Mutating a minibinder against a Streptomyces replication initiation protein

Target, replication initiation protein from Streptomyces: MSTTTEPIAEETEQVVRPFAAFLQEQSGGQLHDELSTRLHELIEAVRETGKAGAIALKIDVKPIAGTDGRTVTVTDTVTSKVPKTERPKSIFFVDDTGNLSRTDPRQPVITGLREVESAPAPTQPRSAK

Starting minibinder: SDDDEDLDDFFKDNPGVLKIVADESILEKLEGGELTPEQIAKLLEASAKVQESGAKSAKAQIKAQEEVLESS

Backbone model:
């Protein structure tokens, strides 16, 4: 009865190696370590920002020259898209010379205590054109 | 223009690579990243199955990942 599972040896001839075993062996375990580290970083960033992210793994397999394809090099590449907190947007005015200013350069200066506003930040970025 | 659209563009630009996606809905199942090699392999295999089916969205990937983690 149990021997109907019977020439089990035939099935073992075609056993596909578990992918987890490959992950543990690639780069001497460094691939698994990097995936774990990047996943931890990604999870913390998602928790902090509420935004989604991803990790990508590319495996390149290349036969070694001078063999009949029985010897290969295996290269891994790990990249990630980790979400970040958006910074607040700032509002600037663009003056006649194309520079950015925190104050409207066309607004009349009202006599008062805010004289500093005429020189708070560089008002002439060269990107307007 | 939003986060889901940016992530979907990432998947379009990287066909044939294996991906693990995280958003708020799956964080509890990812256990802070303290996953075994077998669990990481299952997540990556889920990516391959999603690609074989022709799906290329982050939502499809998340669903596949949740299913493999629940069955582990």
């Amino acid at each position: 009865m149990s021997t109907t599972t019977e020439p089990i040896a035939e099935e073992t001839e075609q056993v596909v190696r578990p992918f987890a075993a490959f992950l543990q062996e690639q780069s001497g375990g460094q691939l698994h370590d990097e995936l774990s580290t990047r996943l931890h970083e990604l999870i913390e960033a998602v928790r902090e920002t509420g935004k989604a992210g991803a990790i990508a793994l590319k495996i390149d397999v290349k036969p070694i020259a001078g063999t009949d394809g029985r010897t290969v090099t295996v290269t891994d590449t790990v990249t990630s898209k980790v979400p970040k907190t958006e910074r607040p947007k700032s509002i600037f005015f663009v003056d006649d010379t194309g520079n950015l200013s925190r104050t409207d350069p066309r607004q009349p200066v009202i006599t008062g205590l805010r004289e500093v506003e005429s020189a708070p930040a560089p008002t002439q970025p060269r990107s307007a054109k | 223009s939003d986060d889901d659209e940016d992530l979907d563009d990432f998947f379009k630009d990287n066909p044939g690579v294996l991906k693990i996606v995280a958003d708020e809905s799956i964080l509890e199942k990812l256990e802070g990243g303290e996953l075994t090699p077998e669990q990481i392999a299952k997540l990556l295999e889920a990516s391959a199955k999603v690609q074989e089916s022709g799906a290329k969205s982050a939502k499809a990937q998340i669903k596949a990942q949740e299913e493999v983690l629940e069955s582990s």

All structures and outcomes here were predicted by computation and judged at the binding interface, not measured.

Round 1 applied Asp3Trp/Leu35Thr/Pro37Leu to the starting design. In the binder, Asp3 in the first helix had touched target Lys51, Leu35 in a loop had met target Leu39, and Pro37 in the third helix had rested on target Gln24 and His32. Relative to the start, the mutations made a far poorer predicted binder. The model could not place it reliably, so no single mutation could be blamed.

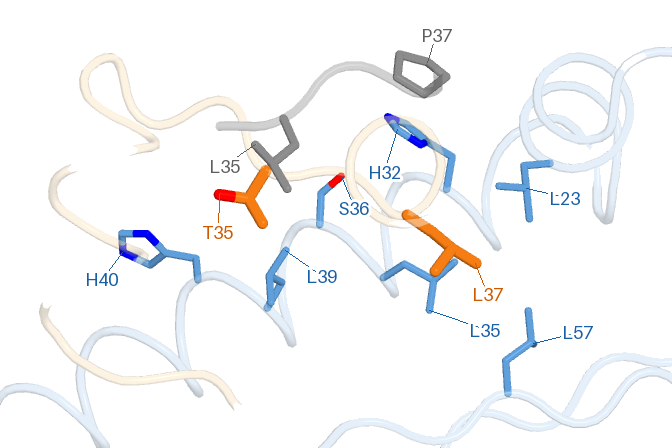
Pro37Leu and Leu35Thr overlaid on the earlier pose near target His32 and Leu39, with old side chains gray, new ones orange and target residues blue. Dashes in these pictures mark polar contacts in a single prediction; the discussion ignores those that don't recur across predictions.

Round 2 tried Ala22Gln/Pro37Thr/Ile40Leu. Ala22, on the binder's strand, had contacted target Leu42 and hydrogen-bonded to the Gly53 backbone. Pro37 had lain against target Gln24 and His32, while Ile40 only grazed target Leu23, His32, Leu35 and Ser36. Introducing the set brought a steep decline in predicted binding, with no dependable pose. A polar glutamine beside a target leucine may have been costly, but it was not tested alone.

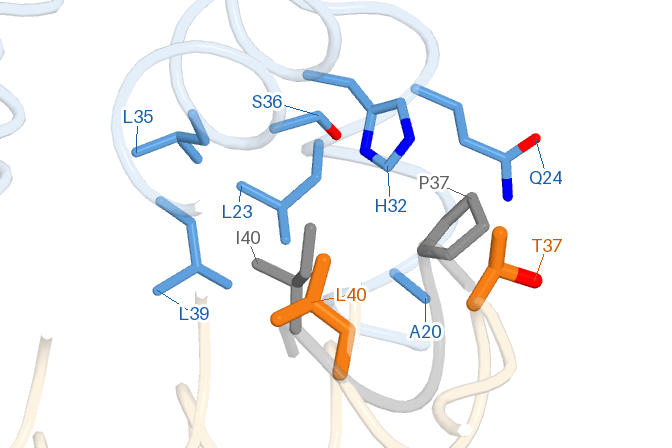
Pro37Thr and Ile40Leu overlaid on the earlier pose near target Leu23, Gln24 and His32.

Round 3 made Asp23Lys in the loop after the binder's strand, where the aspartate had touched target Ala52. Against the current lead, still the starting design, predicted binding was much weaker, and the placement became uncertain. The Ala52 contact did not explain this. Reversing the charge near target Lys51 could have caused repulsion, or the loop may have needed aspartate to hold its shape.

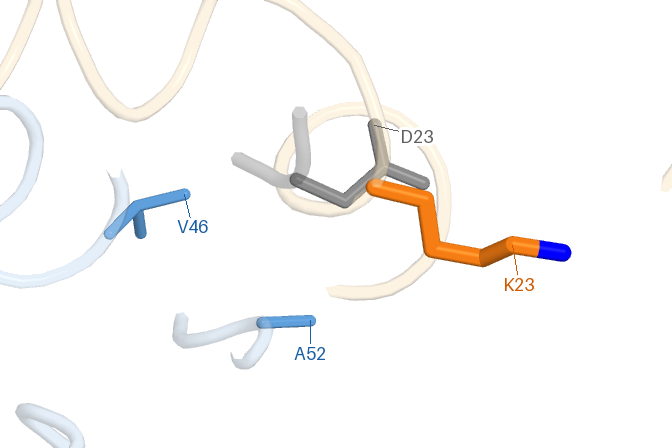
Asp23Lys overlaid on the earlier pose beside target Val46 and Ala52.

Round 4 tested Ala22Met, at the strand position facing target Leu42 and paired with Gly53. The variant outperformed the current lead in predicted binding and replaced it. Methionine kept both interactions and also reached target Ile43 and Val46, suggesting that its long, flexible, nonpolar chain filled space alanine had left empty. Binder Ile20 and Ile40 gained contact with target Leu39, although binder Leu30, Gly32 and Leu44 let go of target Ile43, His40 and Leu57, respectively.

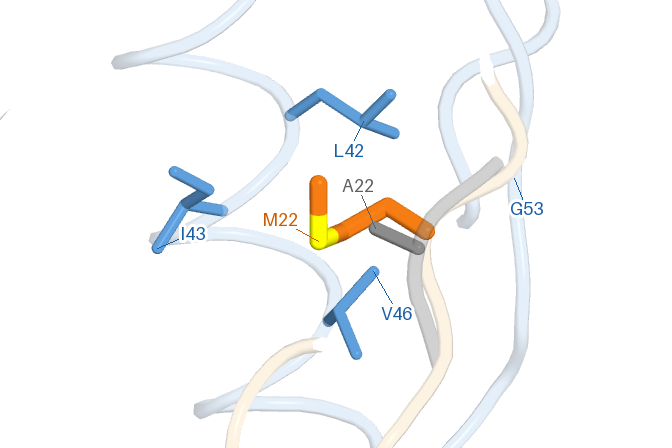
Ala22Met with target Leu42, Ile43, Val46 and Gly53.

Round 5 introduced Asp6Glu in the binder's first helix, where aspartate barely reached target Lys81 in the current lead. With it applied, binding was expected to hold about level, and it was not kept. The longer glutamate formed a salt bridge with Lys81, and binder Asn14 gained a hydrogen bond to target Thr79. Charge pairs often yield little when they compete with water, which may have been the case here.

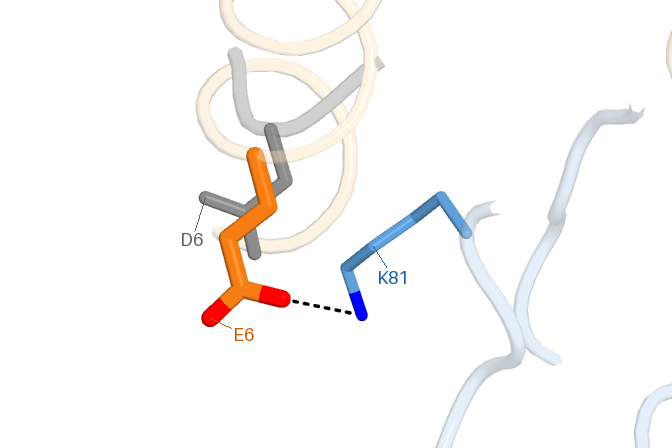
Asp6Glu beside target Lys81.

Round 6 combined Leu18Ile/Leu44Glu/Glu45Leu. All three binder residues had touched target Phe19. Leu18, on the strand, had also bonded to the target Leu57 backbone, and Leu44, in the third helix, had met target Leu23. Relative to the current lead, this made a much poorer binder in the model. Ile18 preserved its contacts, but Glu44 only brushed Leu23 and Leu45 made no lasting contact. A charge facing this hydrophobic patch was a plausible cause, though not an isolated one.

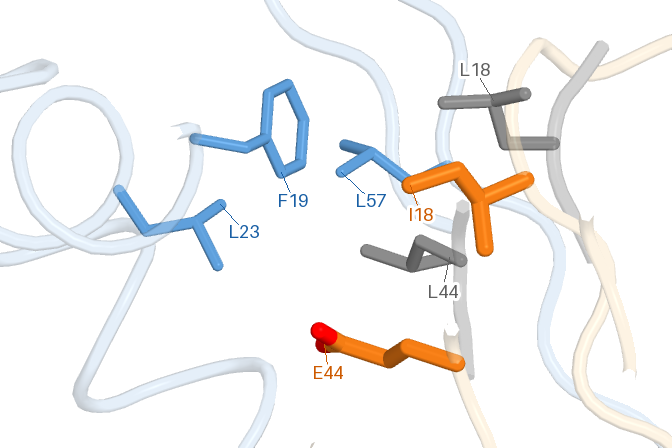
Leu18Ile and Leu44Glu with target Phe19, Leu23 and Leu57.

Round 7 made Ser1Gly at the binder's N-terminus, which had only skimmed target Glu86. The change produced no real shift in predicted binding and was set aside. Glycine had no persistent target contact, so the serine had probably contributed little.

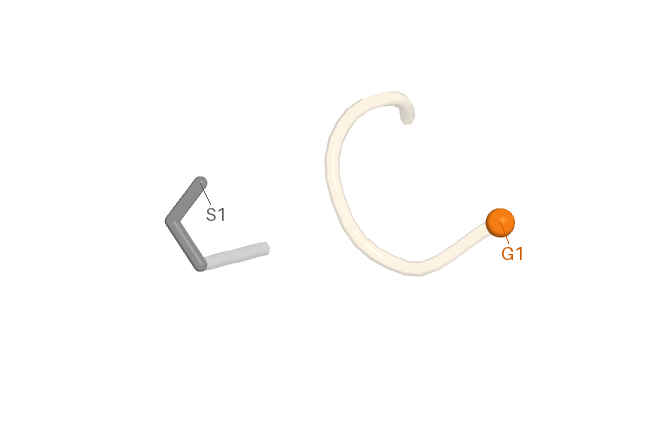
Ser1Gly with the old binder overlaid on the new pose and no target residue close enough to draw.

Round 8 tried Val17Glu/Ile20Val/Asp23Lys. Binder Val17, just before the strand, had touched target Lys58. Ile20 had packed against target Leu39 and paired with the Ile55 backbone, and Asp23 had met target Ala52. Compared with the current lead, modelled binding was far weaker, and no trustworthy pose emerged. Asp23Lys had done the same alone, so little could be learned about its companions.

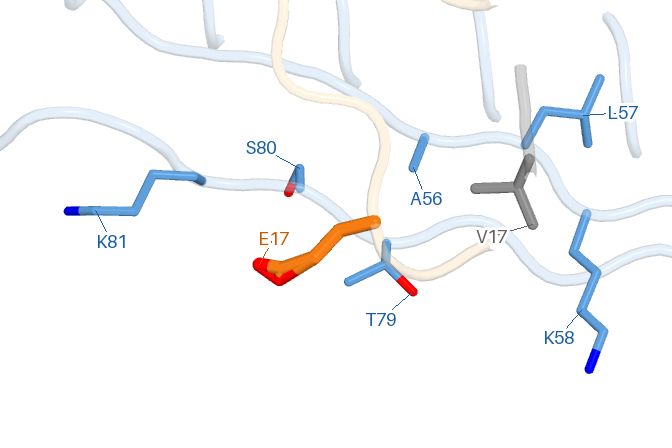
Val17Glu overlaid on the earlier pose near target Ala56, Leu57 and Lys58.

Round 9 paired Val17Ser/Ile26Val. Val17 had leaned on target Lys58, while Ile26, in the binder's second helix, had no regular target contact. The pair beat the current lead in the predictions and was carried forward. Ser17 touched target Ala56 as well as Lys58, and Val26 stayed off the target. A small polar residue may have suited the approach to the strand, but an effect of Val26 on the binder's own fold was also possible.

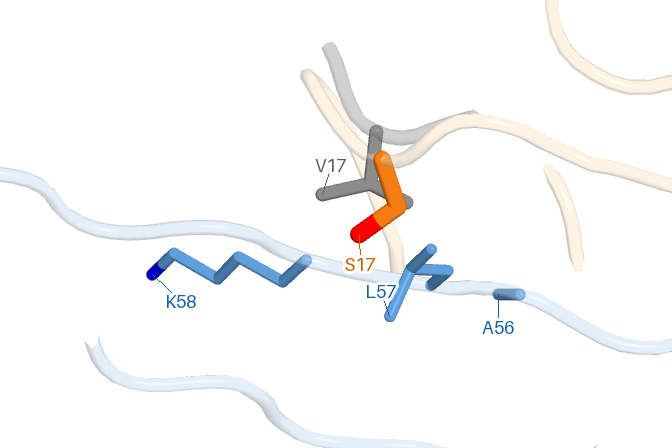
Val17Ser with target Ala56, Leu57 and Lys58.

Round 10 applied Asp23Phe/Ile40Phe/Ala41Glu. Binder Asp23 had contacted target Ala52, and in the third helix Ile40 had met target Leu39 while Ala41 sat against target Phe19 and Ala20. With these in place, predicted binding was sharply reduced. Phe23 still touched Ala52, but Phe40 shifted to target Leu35 and Glu41 scarcely reached Ala20. Binder Ile20 lost target Leu39 and Met22 lost target Val46. The larger side chains may have disturbed the seating of the helix.

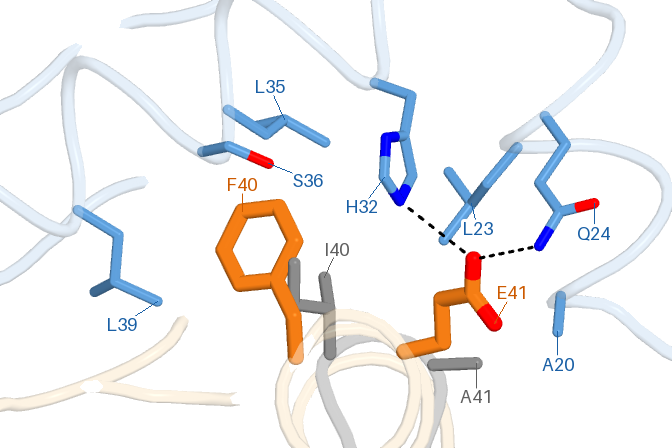
Ala41Glu and Ile40Phe with target Ala20, Leu35 and Leu39.

Round 11 tested Ile40Trp/Ala41Tyr, at the helix positions facing target Leu39 and the Phe19 and Ala20 pair, respectively. Relative to the current lead, the mutations made a poorer predicted binder. Trp40 touched target Leu35 and Leu39, and Tyr41 kept only Phe19. Binder Leu18, Ile20 and Pro37 lost target Phe19, Leu39 and His32, respectively, which suggested that the added bulk displaced neighbouring contacts.

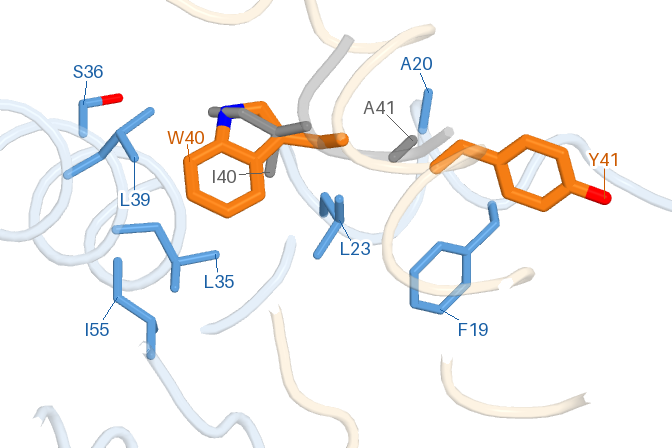
Ile40Trp and Ala41Tyr with target Phe19, Ala20, Leu35 and Leu39.

Round 12 made Leu18Tyr/Met22Lys on the binder's strand. Leu18 had touched target Phe19, Met22 had covered target Leu42, Ile43 and Val46, and both had formed backbone hydrogen bonds to the target. Introducing the pair caused a large drop in computed binding and left the pose unresolved. Lysine resembles methionine in length, but its charge would be costly among those nonpolar residues. Crowding by Tyr18 could also have contributed.

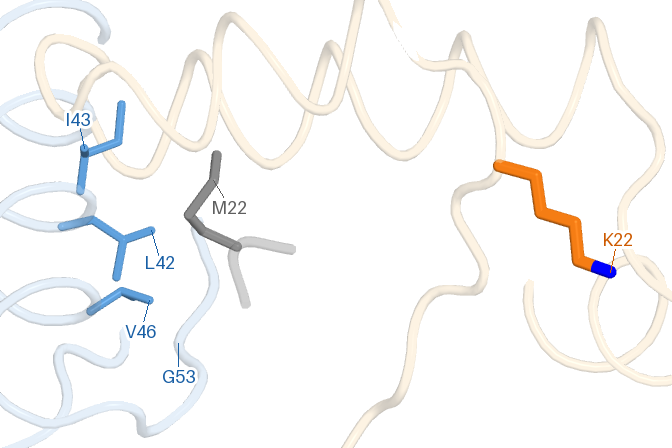
Met22Lys overlaid on the earlier pose near target Leu42, Ile43 and Val46.

Round 13 tried Leu35Glu/Leu44Phe. The binder's loop residue Leu35 had packed against target Leu39, and its Leu44 against target Phe19 and Leu23. Set beside the current lead, the variant was weaker in predicted binding. Glu35 left Leu39 and hydrogen-bonded to target His32, Ser36 and His40, while Phe44 touched target Phe19, Leu35 and Leu57. Binder Ile20 also lost Leu39, and Glu45 lost Phe19. The new contacts apparently did not repay the lost packing.

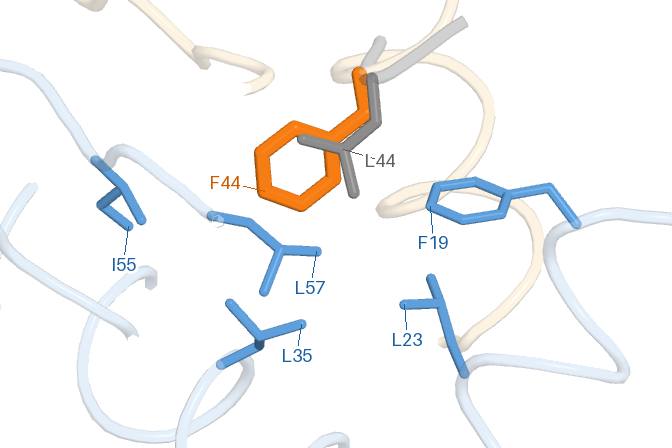
Leu44Phe with target Phe19, Leu23, Leu35 and Leu57.

Round 14 combined Asp6Glu/Lys19Tyr/Gln65Met. Binder Asp6 had touched target Lys81, Lys19 on the strand had lain over target Ala56, and Gln65 in the fourth helix had no stable target contact. The set surpassed the current lead in predicted binding and became the new lead. Glu6 formed the Lys81 salt bridge, Tyr19 stayed on Ala56, and Met65 remained off the target. Binder Asp3 gained a hydrogen bond to the target Ala52 backbone, and Asn14 settled against target Thr79. Since Asp6Glu alone had been neutral, tyrosine, which favors strands, was a reasonable candidate for the gain, though Met65 or the combination could have mattered.

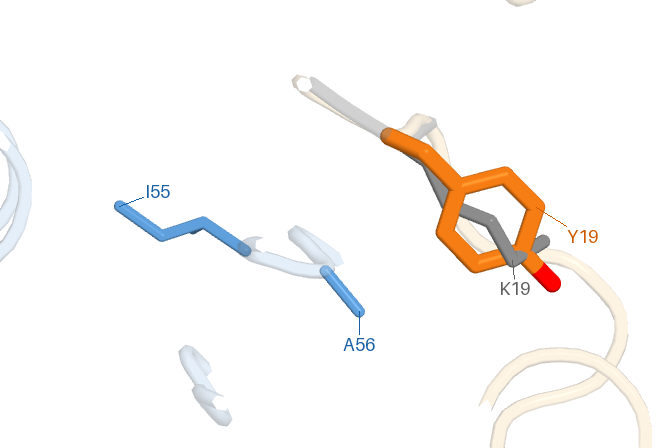
Lys19Tyr with target Ile55 and Ala56.

Round 15 applied Asp3Glu/Glu6Tyr/Glu45Asp. Binder Asp3 had touched target Lys51 and bonded to Ala52, Glu6 had paired with target Lys81, and Glu45 had met target Phe19. With these mutations, binding was expected to fall a long way, and the binder had no convincing placement. Tyrosine could not keep the salt bridge, and the other mutations altered side-chain reach, but their shares could not be separated.

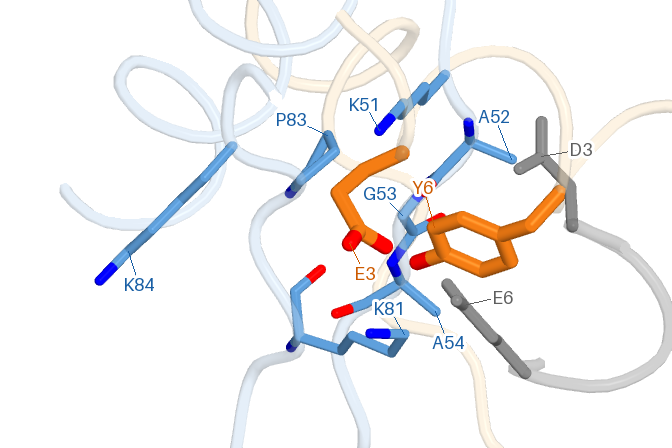
Asp3Glu and Glu6Tyr overlaid on the earlier pose near target Lys51, Ala52 and Lys81.

Round 16 tested Glu6Tyr/Leu44His. Glu6 had held the salt bridge to target Lys81, and binder Leu44 had nestled among target Phe19, Leu23 and Leu57. Relative to the current lead, the pair made a far poorer modelled binder, again without a reliable pose. Histidine is polar and probably fitted that patch badly, but Glu6Tyr, shared with the previous round, was also suspect.

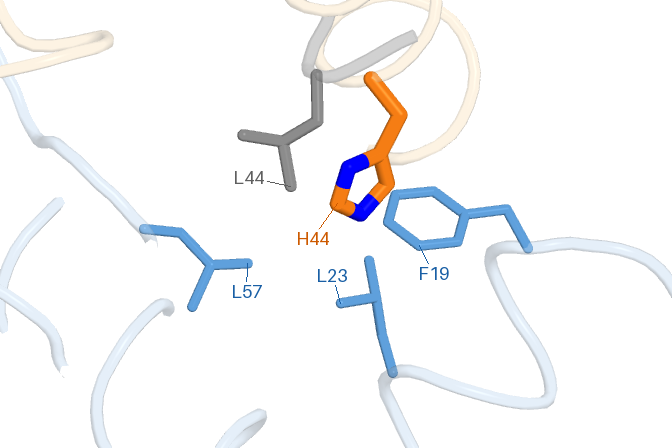
Leu44His overlaid on the earlier pose near target Phe19, Leu23 and Leu57.

Round 17 paired Pro37Leu/Glu45Met in the binder's third helix, where Pro37 had touched target Gln24 and His32, and Glu45 target Phe19. Introducing them left predicted binding about unchanged, and the lead was retained. Leu37 kept the proline's contacts and added target Ala20 and Leu23, while Met45 stayed on Phe19. The contacts did not explain why broader packing brought no gain. Leucine's acceptability here hinted that the other mutations had driven the loss in round 1, though the background differed.

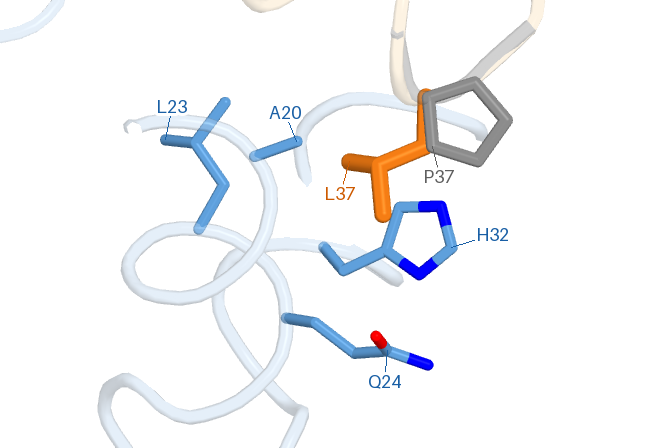
Pro37Leu with target Ala20, Leu23, Gln24 and His32.

Round 18 made Ala41Lys, where the binder's alanine had sat against target Phe19 and Ala20. Against the current lead, predicted binding was much weaker and the pose could not be established. Together with the glutamate and tyrosine variants, this single mutation suggested that the position had room only for a small side chain.

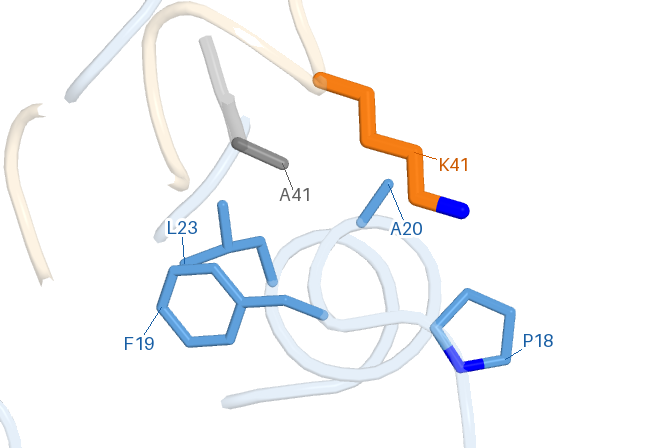
Ala41Lys overlaid on the earlier pose near target Phe19 and Ala20.

The best design was the lead from round 14, carrying Asp6Glu/Val17Ser/Lys19Tyr/Ala22Met/Ile26Val/Gln65Met. It was predicted to bind far better than the start, with a confidently modelled interface.

Final minibinder: SDDDEELDDFFKDNPGSLYIVMDESVLEKLEGGELTPEQIAKLLEASAKVQESGAKSAKAQIKAMEEVLESS

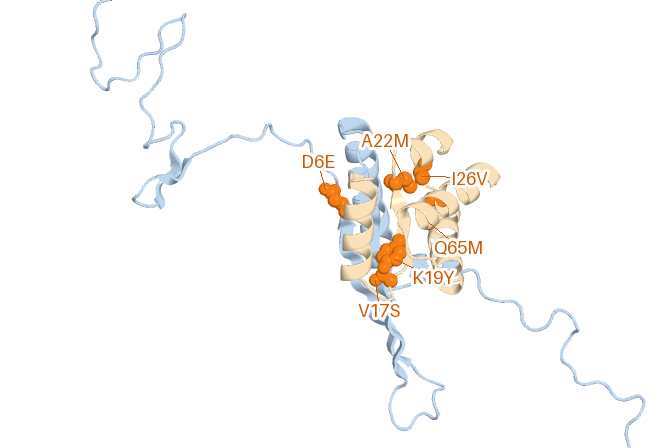
The whole final complex, with the target pale blue, the binder pale orange and side chains that differ from the start as orange spheres.

For this target, the predictions favored a binder strand pairing through positions 18, 20 and 22 with the backbone of target Leu57, Ile55 and Gly53, backed by nonpolar packing on the target's helices. Methionine at 22 was the only gain traced to a single mutation, although in the final model its side chain retained just target Leu42. Binder Leu27 covered target Ile43, Val46 and Arg47, while binder Ile20, Leu35 and Ile40 gathered on target Leu39. Around target Phe19, the predictions favored leucine at binder positions 18 and 44 and a small alanine at 41.

On the target's strands, the favored design placed Phe10 across the surface from Ala54 to Ala56 and Thr79 to Lys81, with Ser17 and Tyr19 on target Ala56. It kept acidic residues at binder positions 3, 6 and 23, near target Lys51, Lys81 and Ala52. Binder positions 1, 37 and 45 tolerated some change.

The predictions argued most directly against lysine at binder positions 23 and 41. Less certainly, because the mutations came in groups, they disfavored polar or charged side chains at 22, 35 and 44, aromatic bulk at 40 and 41, and tyrosine at 6.